Researcher: The target is the large ribosomal subunit protein bL12 C-terminal domain-containing protein from Risjevirus, possibly just one domain of it: MKTIRFILKQQGSNKVAAIKAIREATALGLKEAKDIADRVFESYSGVESRMTAEQFGLLCAANAANGTPLYVTEATIEQSRNLLDLTHSVPA

The starting binder is a nanobody, numbered sequentially along its chain: QVQLVESGGGLVQAGGSLRLSCAASGYTSSIVVYGWFRQAPGKEREGVAAMTSSGRSTLYADSVKGRFTISRDKGKNTVYLQMDSLKPEDTATYYCAAYGVYDDRVLTTHWGQGTQVTVSS

Backbone model:
Amino acid sequence: MKTIRFILKQQGSNKVAAIKAIREATALGLKEAKDIADRVFESYSGVESRMTAEQFGLLCAANAANGTPLYVTEATIEQSRNLLDLTHSVPA
Amino acid sequence: QVQLVESGGGLVQAGGSLRLSCAASGYTSSIVVYGWFRQAPGKEREGVAAMTSSGRSTLYADSVKGRFTISRDKGKNTVYLQMDSLKPEDTATYYCAAYGVYDDRVLTTHWGQGTQVTVSS
Repeated sequence: MKTIRFILKQQGSNKVAAIKAIREATALGLKEAKDIADRVFESYSGVESRMTAEQFGLLCAANAANGTPLYVTEATIEQSRNLLDLTHSVPA
Repeated sequence: QVQLVESGGGLVQAGGSLRLSCAASGYTSSIVVYGWFRQAPGKEREGVAAMTSSGRSTLYADSVKGRFTISRDKGKNTVYLQMDSLKPEDTATYYCAAYGVYDDRVLTTHWGQGTQVTVSS
């Protein structure tokens, strides 16, 4: 299974749209998706994250469908002790 | 490396139906998600529908849920958008998109040329 590491940052101020995009791209409940969005919107440098490549593609599609509330960029190869690992949260 | 060619657009009356096709060719084995986007004059491009290449997951914009259906013919590398109960506000250029992952880490988005859909009152 292919995985990708990336940095997730807020783009604009629409956290509600970001929560929706995360929920549509993952199997997470509202509480978990809100917690992730809160982390992203509170982080100055962004949140280093990991997804399967398929899930990442879904996130990119969901983000666009919700007005692009998130900014997504390639992660460095440096390890992050606070990695947001979503590889087990793929919708069906 | 990947080419996407849309077809099936046209002029239709409100309440009607159209089926868009997107033929994918080239190195399609690296594609993980297919999607449809649209852009109306004076508006930003917006996502409409997406599905995983496996067909297991689909996503729809709220404005099209229950009316549009994304599907895929695995044997032909063709993605479809069935559009029912069309409204004038669905008028836009519709684009096929494919998200490929190469070398296990590079995400690339591939776009088609677009096909026009016009829905008259």

Modeller: The structures and binding effects here all come from structure prediction, so they are presumably sensible estimates, but none is a measurement.

Researcher: What does V33L, in the binder's CDR1, do?

Modeller: It is predicted to destabilize the complex. In the parent, here the starting design, Val33 rests against Gly57 and Leu58 on a target helix. With leucine, the nanobody has no reliable placement. Glycine lets a neighbor come very close to the helix, so the longer side chain may not fit.

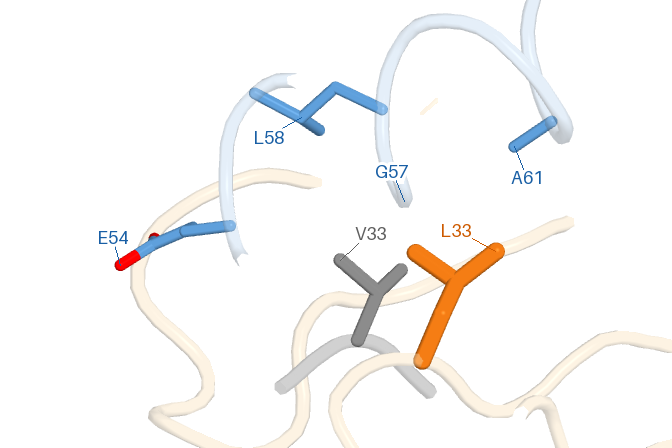
V33L beside target Glu54, Gly57, Leu58 and Ala61, with the old side chain gray, the new one orange and target residues blue. These views use one predicted model apiece and draw its polar contacts as dashes; a bond that most other predictions lack is treated as absent in the text.

Researcher: And S54E in CDR2 together with Y99D in CDR3?

Modeller: The pair is expected to hurt. The parent's Ser54 hydrogen bonds to target Glu54, and its Tyr99 lies against target Cys60 and Ala61. The mutant's binding mode is uncertain. One swap could set two negative charges together and the other could put a charge on a nonpolar patch, but their effects can't be separated.

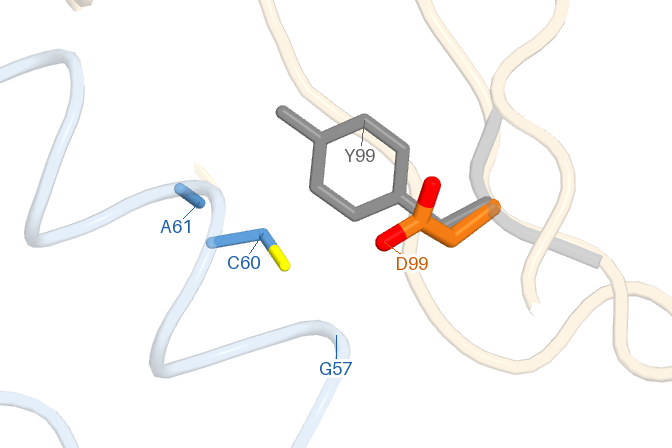
Y99D laid onto the parent's pose, near target Gly57, Cys60 and Ala61.

Researcher: What about V33R with V101A in CDR3?

Modeller: That is a predicted loss. Val33 touches target Gly57 and Leu58 in the parent, Val101 touches target Ala53, and the mutant finds no convincing pose. Arginine may be too long and polar for the first site, or alanine too short for the second.

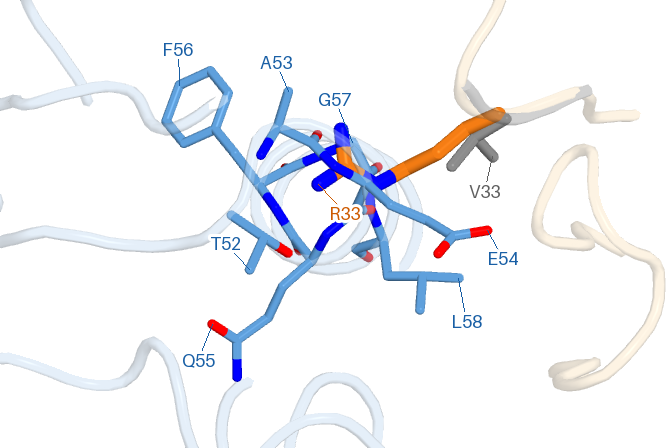
V33R laid onto the parent's pose, with the target stretch from Thr52 to Leu58.

Researcher: How does T108W, in CDR3, fare?

Modeller: Predicted binding is essentially unchanged. Neither threonine nor tryptophan keeps a steady hold on the target, although the pose shifts and binder Val101 picks up target Ile77. The large ring apparently has nothing to bind, and the parent stays.

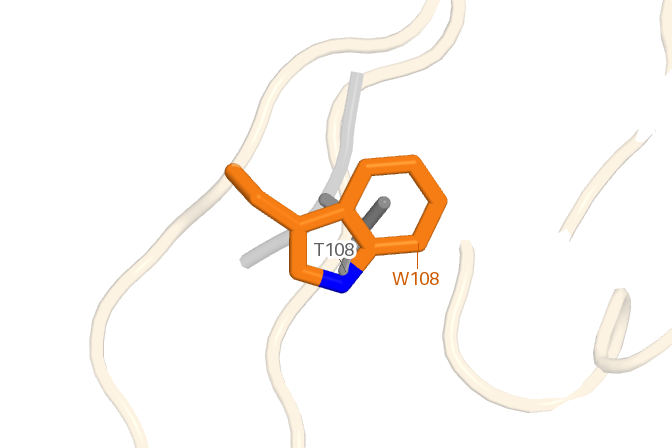
T108W, with no target residue near enough to draw.

Researcher: What happens with T52S in CDR2?

Modeller: It is predicted to boost binding greatly, and this mutant becomes the parent. Thr52 hydrogen bonds to target Glu54 and presses against both Glu54 and Leu58. Serine keeps only the packing with Glu54, and binder Leu59 also lets go of Leu58. Those losses don't explain the gain, though removing a methyl group might relieve crowding against the helix.

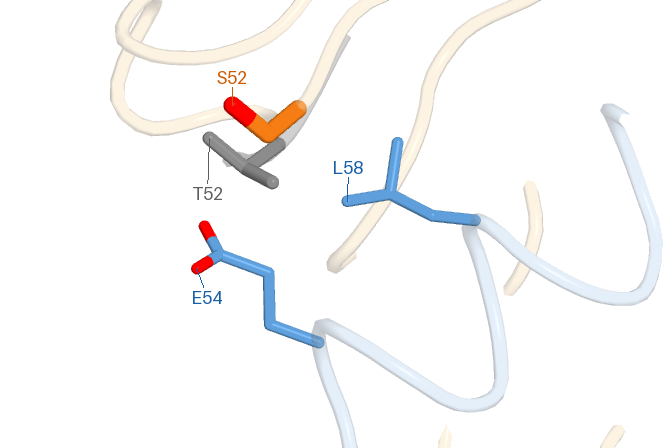
T52S next to target Glu54 and Leu58.

Researcher: And T108W on this parent?

Modeller: Here it is expected to hurt. Position 108 still has no lasting contact with the target, while binder Tyr99 loses target Ala61. The effect may be indirect, through the shape of CDR3. A swap that is neutral in one background need not be neutral in another.

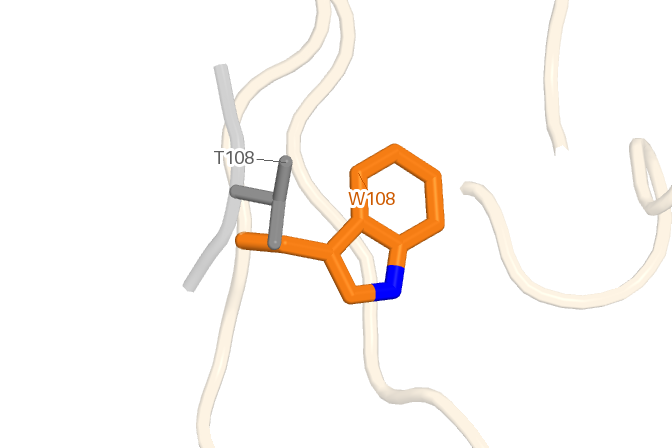
T108W in the Ser52 background, with no target residue close enough to show.

Researcher: What comes of Y99K with D103G, both in CDR3?

Modeller: A large predicted loss. The parent's Tyr99 covers target Cys60 and Ala61, whereas Asp103 has no regular partner on the target. The mutant can't be placed with confidence. Lysine trades a broad ring for a flexible, charged chain, and glycine may loosen the loop, so either could be responsible.

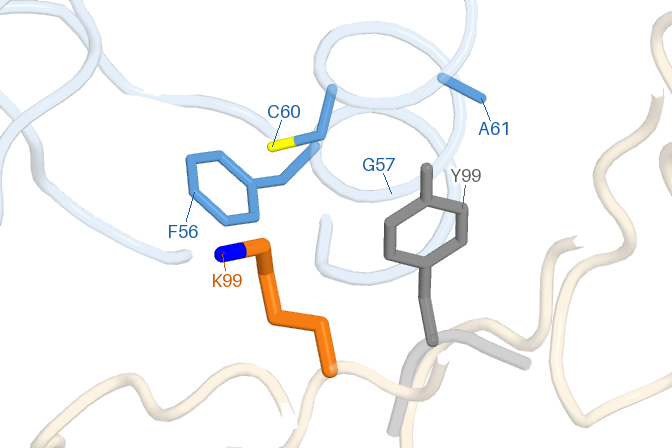
Y99K near target Phe56, Gly57, Cys60 and Ala61.

Researcher: How about V101L and L107N, in the same loop?

Modeller: Together they are predicted to destabilize the complex severely. In the parent, Val101 sits against target Ile4 and Ala53, and Leu107 against target Phe56. No dependable pose emerges after the swaps. Leucine might crowd the valine's site, or asparagine's polar amide might sit poorly beside the aromatic ring.

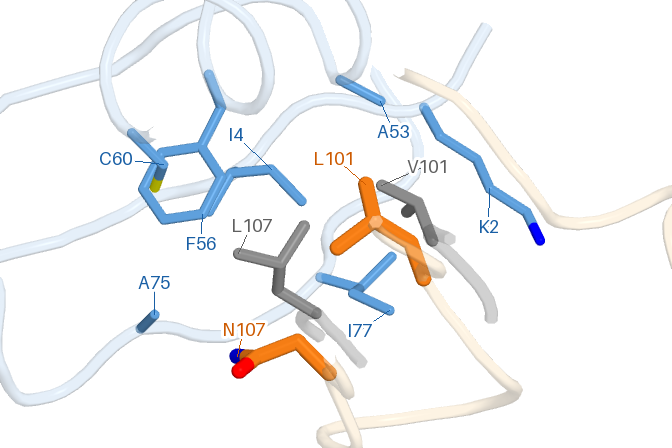
V101L and L107N among target Lys2, Ile4, Ala53, Phe56, Cys60, Ala75 and Ile77.

Researcher: What does D103N do alone?

Modeller: It is predicted to diminish binding. Neither residue touches the target consistently, so the contacts offer no explanation. The swap keeps the shape and removes a negative charge, which might matter at longer range or within the loop.

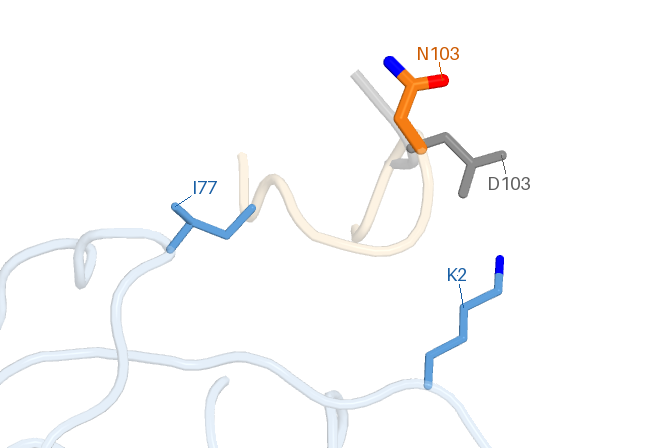
D103N with target Lys2 and Ile77.

Researcher: And V33A, back in CDR1?

Modeller: It is expected to hurt badly. Valine reaches target Gly57 and Leu58, but alanine reaches only Gly57. The binder's Gly47 loses its backbone hydrogen bond to target Ala64, its Leu59 trades target Ala61 for Leu58, and its Val101 trades target Ala53 for Ile77. Since leucine also fares worse, valine's size seems to help seat the whole interface.

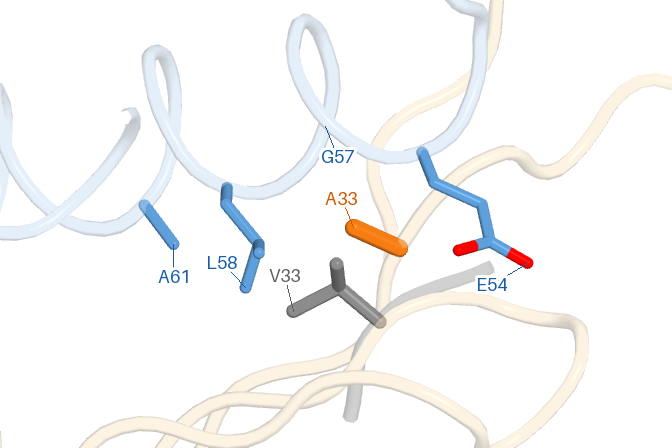
V33A facing target Glu54, Gly57, Leu58 and Ala61.

Researcher: What about S57R in CDR2 with L107G in CDR3?

Modeller: This is a large predicted gain, and both swaps carry into the parent. Arg57 keeps the serine's contact with target Leu58 and adds hydrogen bonds to the backbone of target Glu24 and Ala25. Its long, positive side chain is well suited to reaching backbone carbonyls. Gly107 gives up leucine's contact with target Phe56, but its own backbone hydrogen bonds to Glu74, on a target strand.

Binder Val33, Phe37 and Leu59 also gain contacts with target Glu54, Ala61 and Leu58 respectively, while Tyr99 leaves Ala61. This mutant alone can't divide the credit between the swaps.

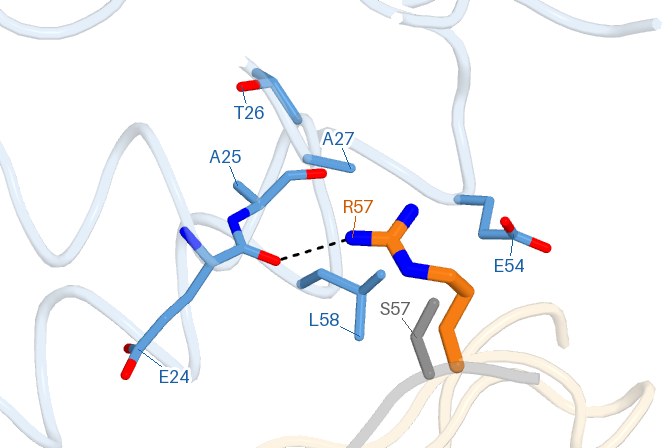
S57R with target Glu24, Ala25, Thr26, Ala27, Glu54 and Leu58.

Researcher: What if G107L restores the leucine, with Arg57 kept?

Modeller: That is predicted to diminish binding, so glycine contributes in its own right. Leucine returns to target Phe56, and the backbone bond to target Glu74 goes. Binder Tyr99 loses both its contact with Phe56 and its own hydrogen bond to Glu74, moving to target Cys60, and binder Phe37 loses target Ala61. Glycine probably leaves room for the tyrosine to settle against Phe56 and reach Glu74.

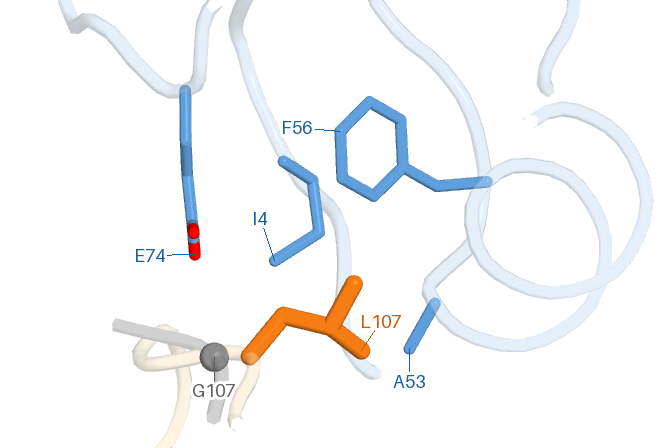
G107L near target Ile4, Ala53, Phe56 and Glu74.

Researcher: How does S54Y with Y99S turn out?

Modeller: The complex is predicted to be strongly destabilized. Binder Tyr54 leans on target Glu54, which the serine only grazes, and binder Ser52 gains a hydrogen bond to that glutamate. But the pose shifts, and Ser99 meets target Leu86 in place of the tyrosine's Phe56, Gly57 and Glu74. Binder Val101 loses target Ile4 and its backbone bond to target Lys2, and Gly107 loses its bond to Glu74. Removing the ring plausibly unseats CDR3, though Tyr54 may share the blame.

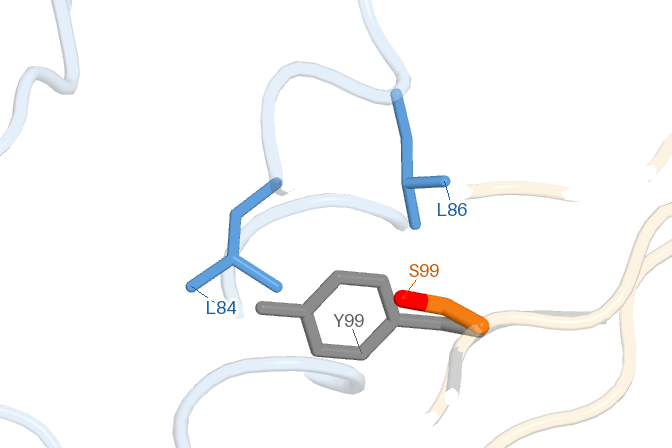
Y99S with the parent laid onto the mutant's pose, near target Leu84 and Leu86.

Researcher: What does V33D do?

Modeller: It gives a large predicted loss. The parent's Val33 nestles against target Glu54, Gly57 and Leu58, and with aspartate the pose becomes uncertain. Burying a carboxylate there, beside a negative glutamate, is probably costly.

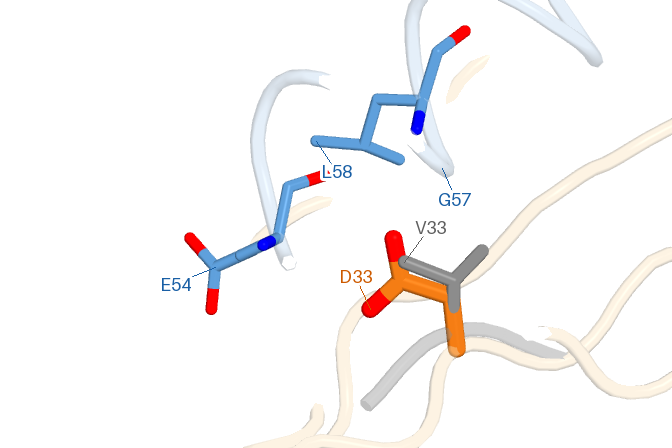
V33D laid onto the parent's pose, beside target Glu54, Gly57 and Leu58.

Researcher: And V32I, next door in CDR1?

Modeller: It is expected to hurt. Isoleucine touches target Ala53 and Glu54 just as valine does. Yet binder Tyr99 and Gly107 lose their hydrogen bonds to target Glu74, and binder Val101 loses Ala53. The extra carbon may nudge CDR3 out of position.

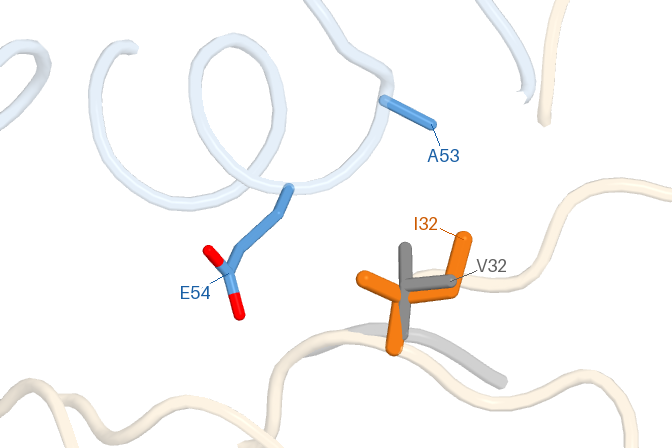
V32I against target Ala53 and Glu54.

Researcher: What about Y99M with G107R?

Modeller: They are predicted to destabilize the complex. Methionine keeps the tyrosine's contacts with target Phe56 and Gly57 but has no hydroxyl for target Glu74. Arg107 lies on Phe56 and forms a salt bridge to Glu74 in place of glycine's backbone bond. Binder Ser52 gains a hydrogen bond to target Glu54, but Val32 and Val33 lose that residue, and Phe37 loses target Ala61. The salt bridge apparently doesn't compensate for the poorer fit, though neither swap is isolated.

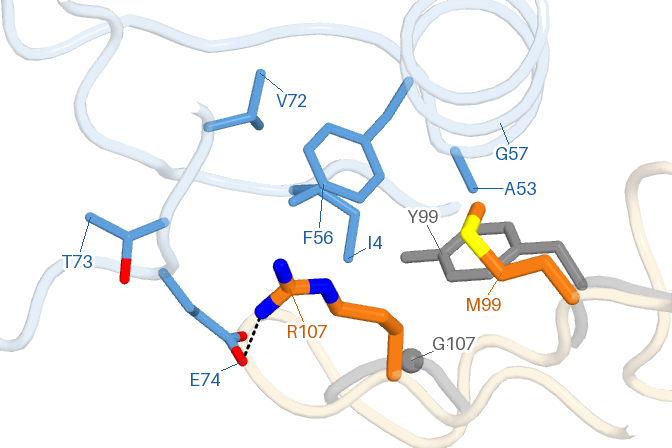
Y99M and G107R among target Ile4, Ala53, Phe56, Gly57, Val72, Thr73 and Glu74.

Researcher: Which design comes out best overall?

Modeller: The one carrying T52S, S57R and L107G, which has a confidently modelled interface and is predicted to bind far better than the start: QVQLVESGGGLVQAGGSLRLSCAASGYTSSIVVYGWFRQAPGKEREGVAAMSSSGRRTLYADSVKGRFTISRDKGKNTVYLQMDSLKPEDTATYYCAAYGVYDDRVGTTHWGQGTQVTVSS

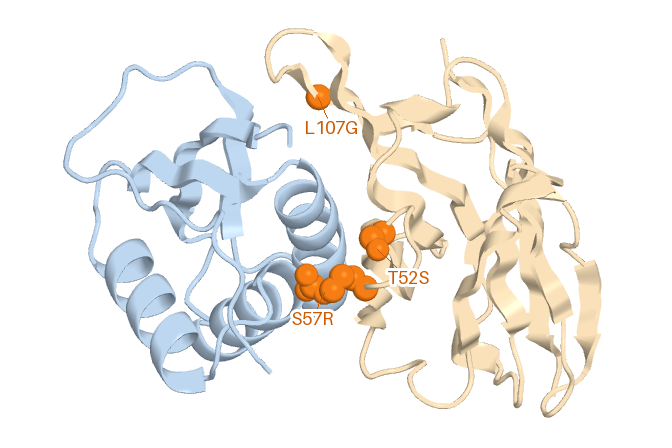
The final complex, with the target pale blue, the binder pale orange and side chains that differ from the start as orange spheres.

Researcher: So what does this target want from a binder?

Modeller: The predictions favor a close, mostly nonpolar fit along the target helix from Ala53 to Ala65. On the binder, that means valines at 32 and 33 and a small serine at 52, with Phe37, Gly47 and Leu59 meeting the helix farther along. At the edges, binder Arg57 reaches the backbone of target Glu24 and Ala25, and binder Asp62 pairs with target Lys20, though neither is tested alone.

In CDR3, they favor glycine at 107 and tyrosine at 99, so that both can hydrogen bond to target Glu74 while the ring covers Phe56 and Gly57. Binder Val101 holds target Lys2, Ile4 and Ala53. The evidence for Tyr99 and Val101 rests on contacts and paired swaps.

The predictions argue against resizing or charging binder position 33, enlarging 32, filling the space at 107 or neutralizing Asp103, and tryptophan at 108 brings no benefit. Here an added hydrogen bond or salt bridge seems worthwhile only when the surrounding fit is preserved.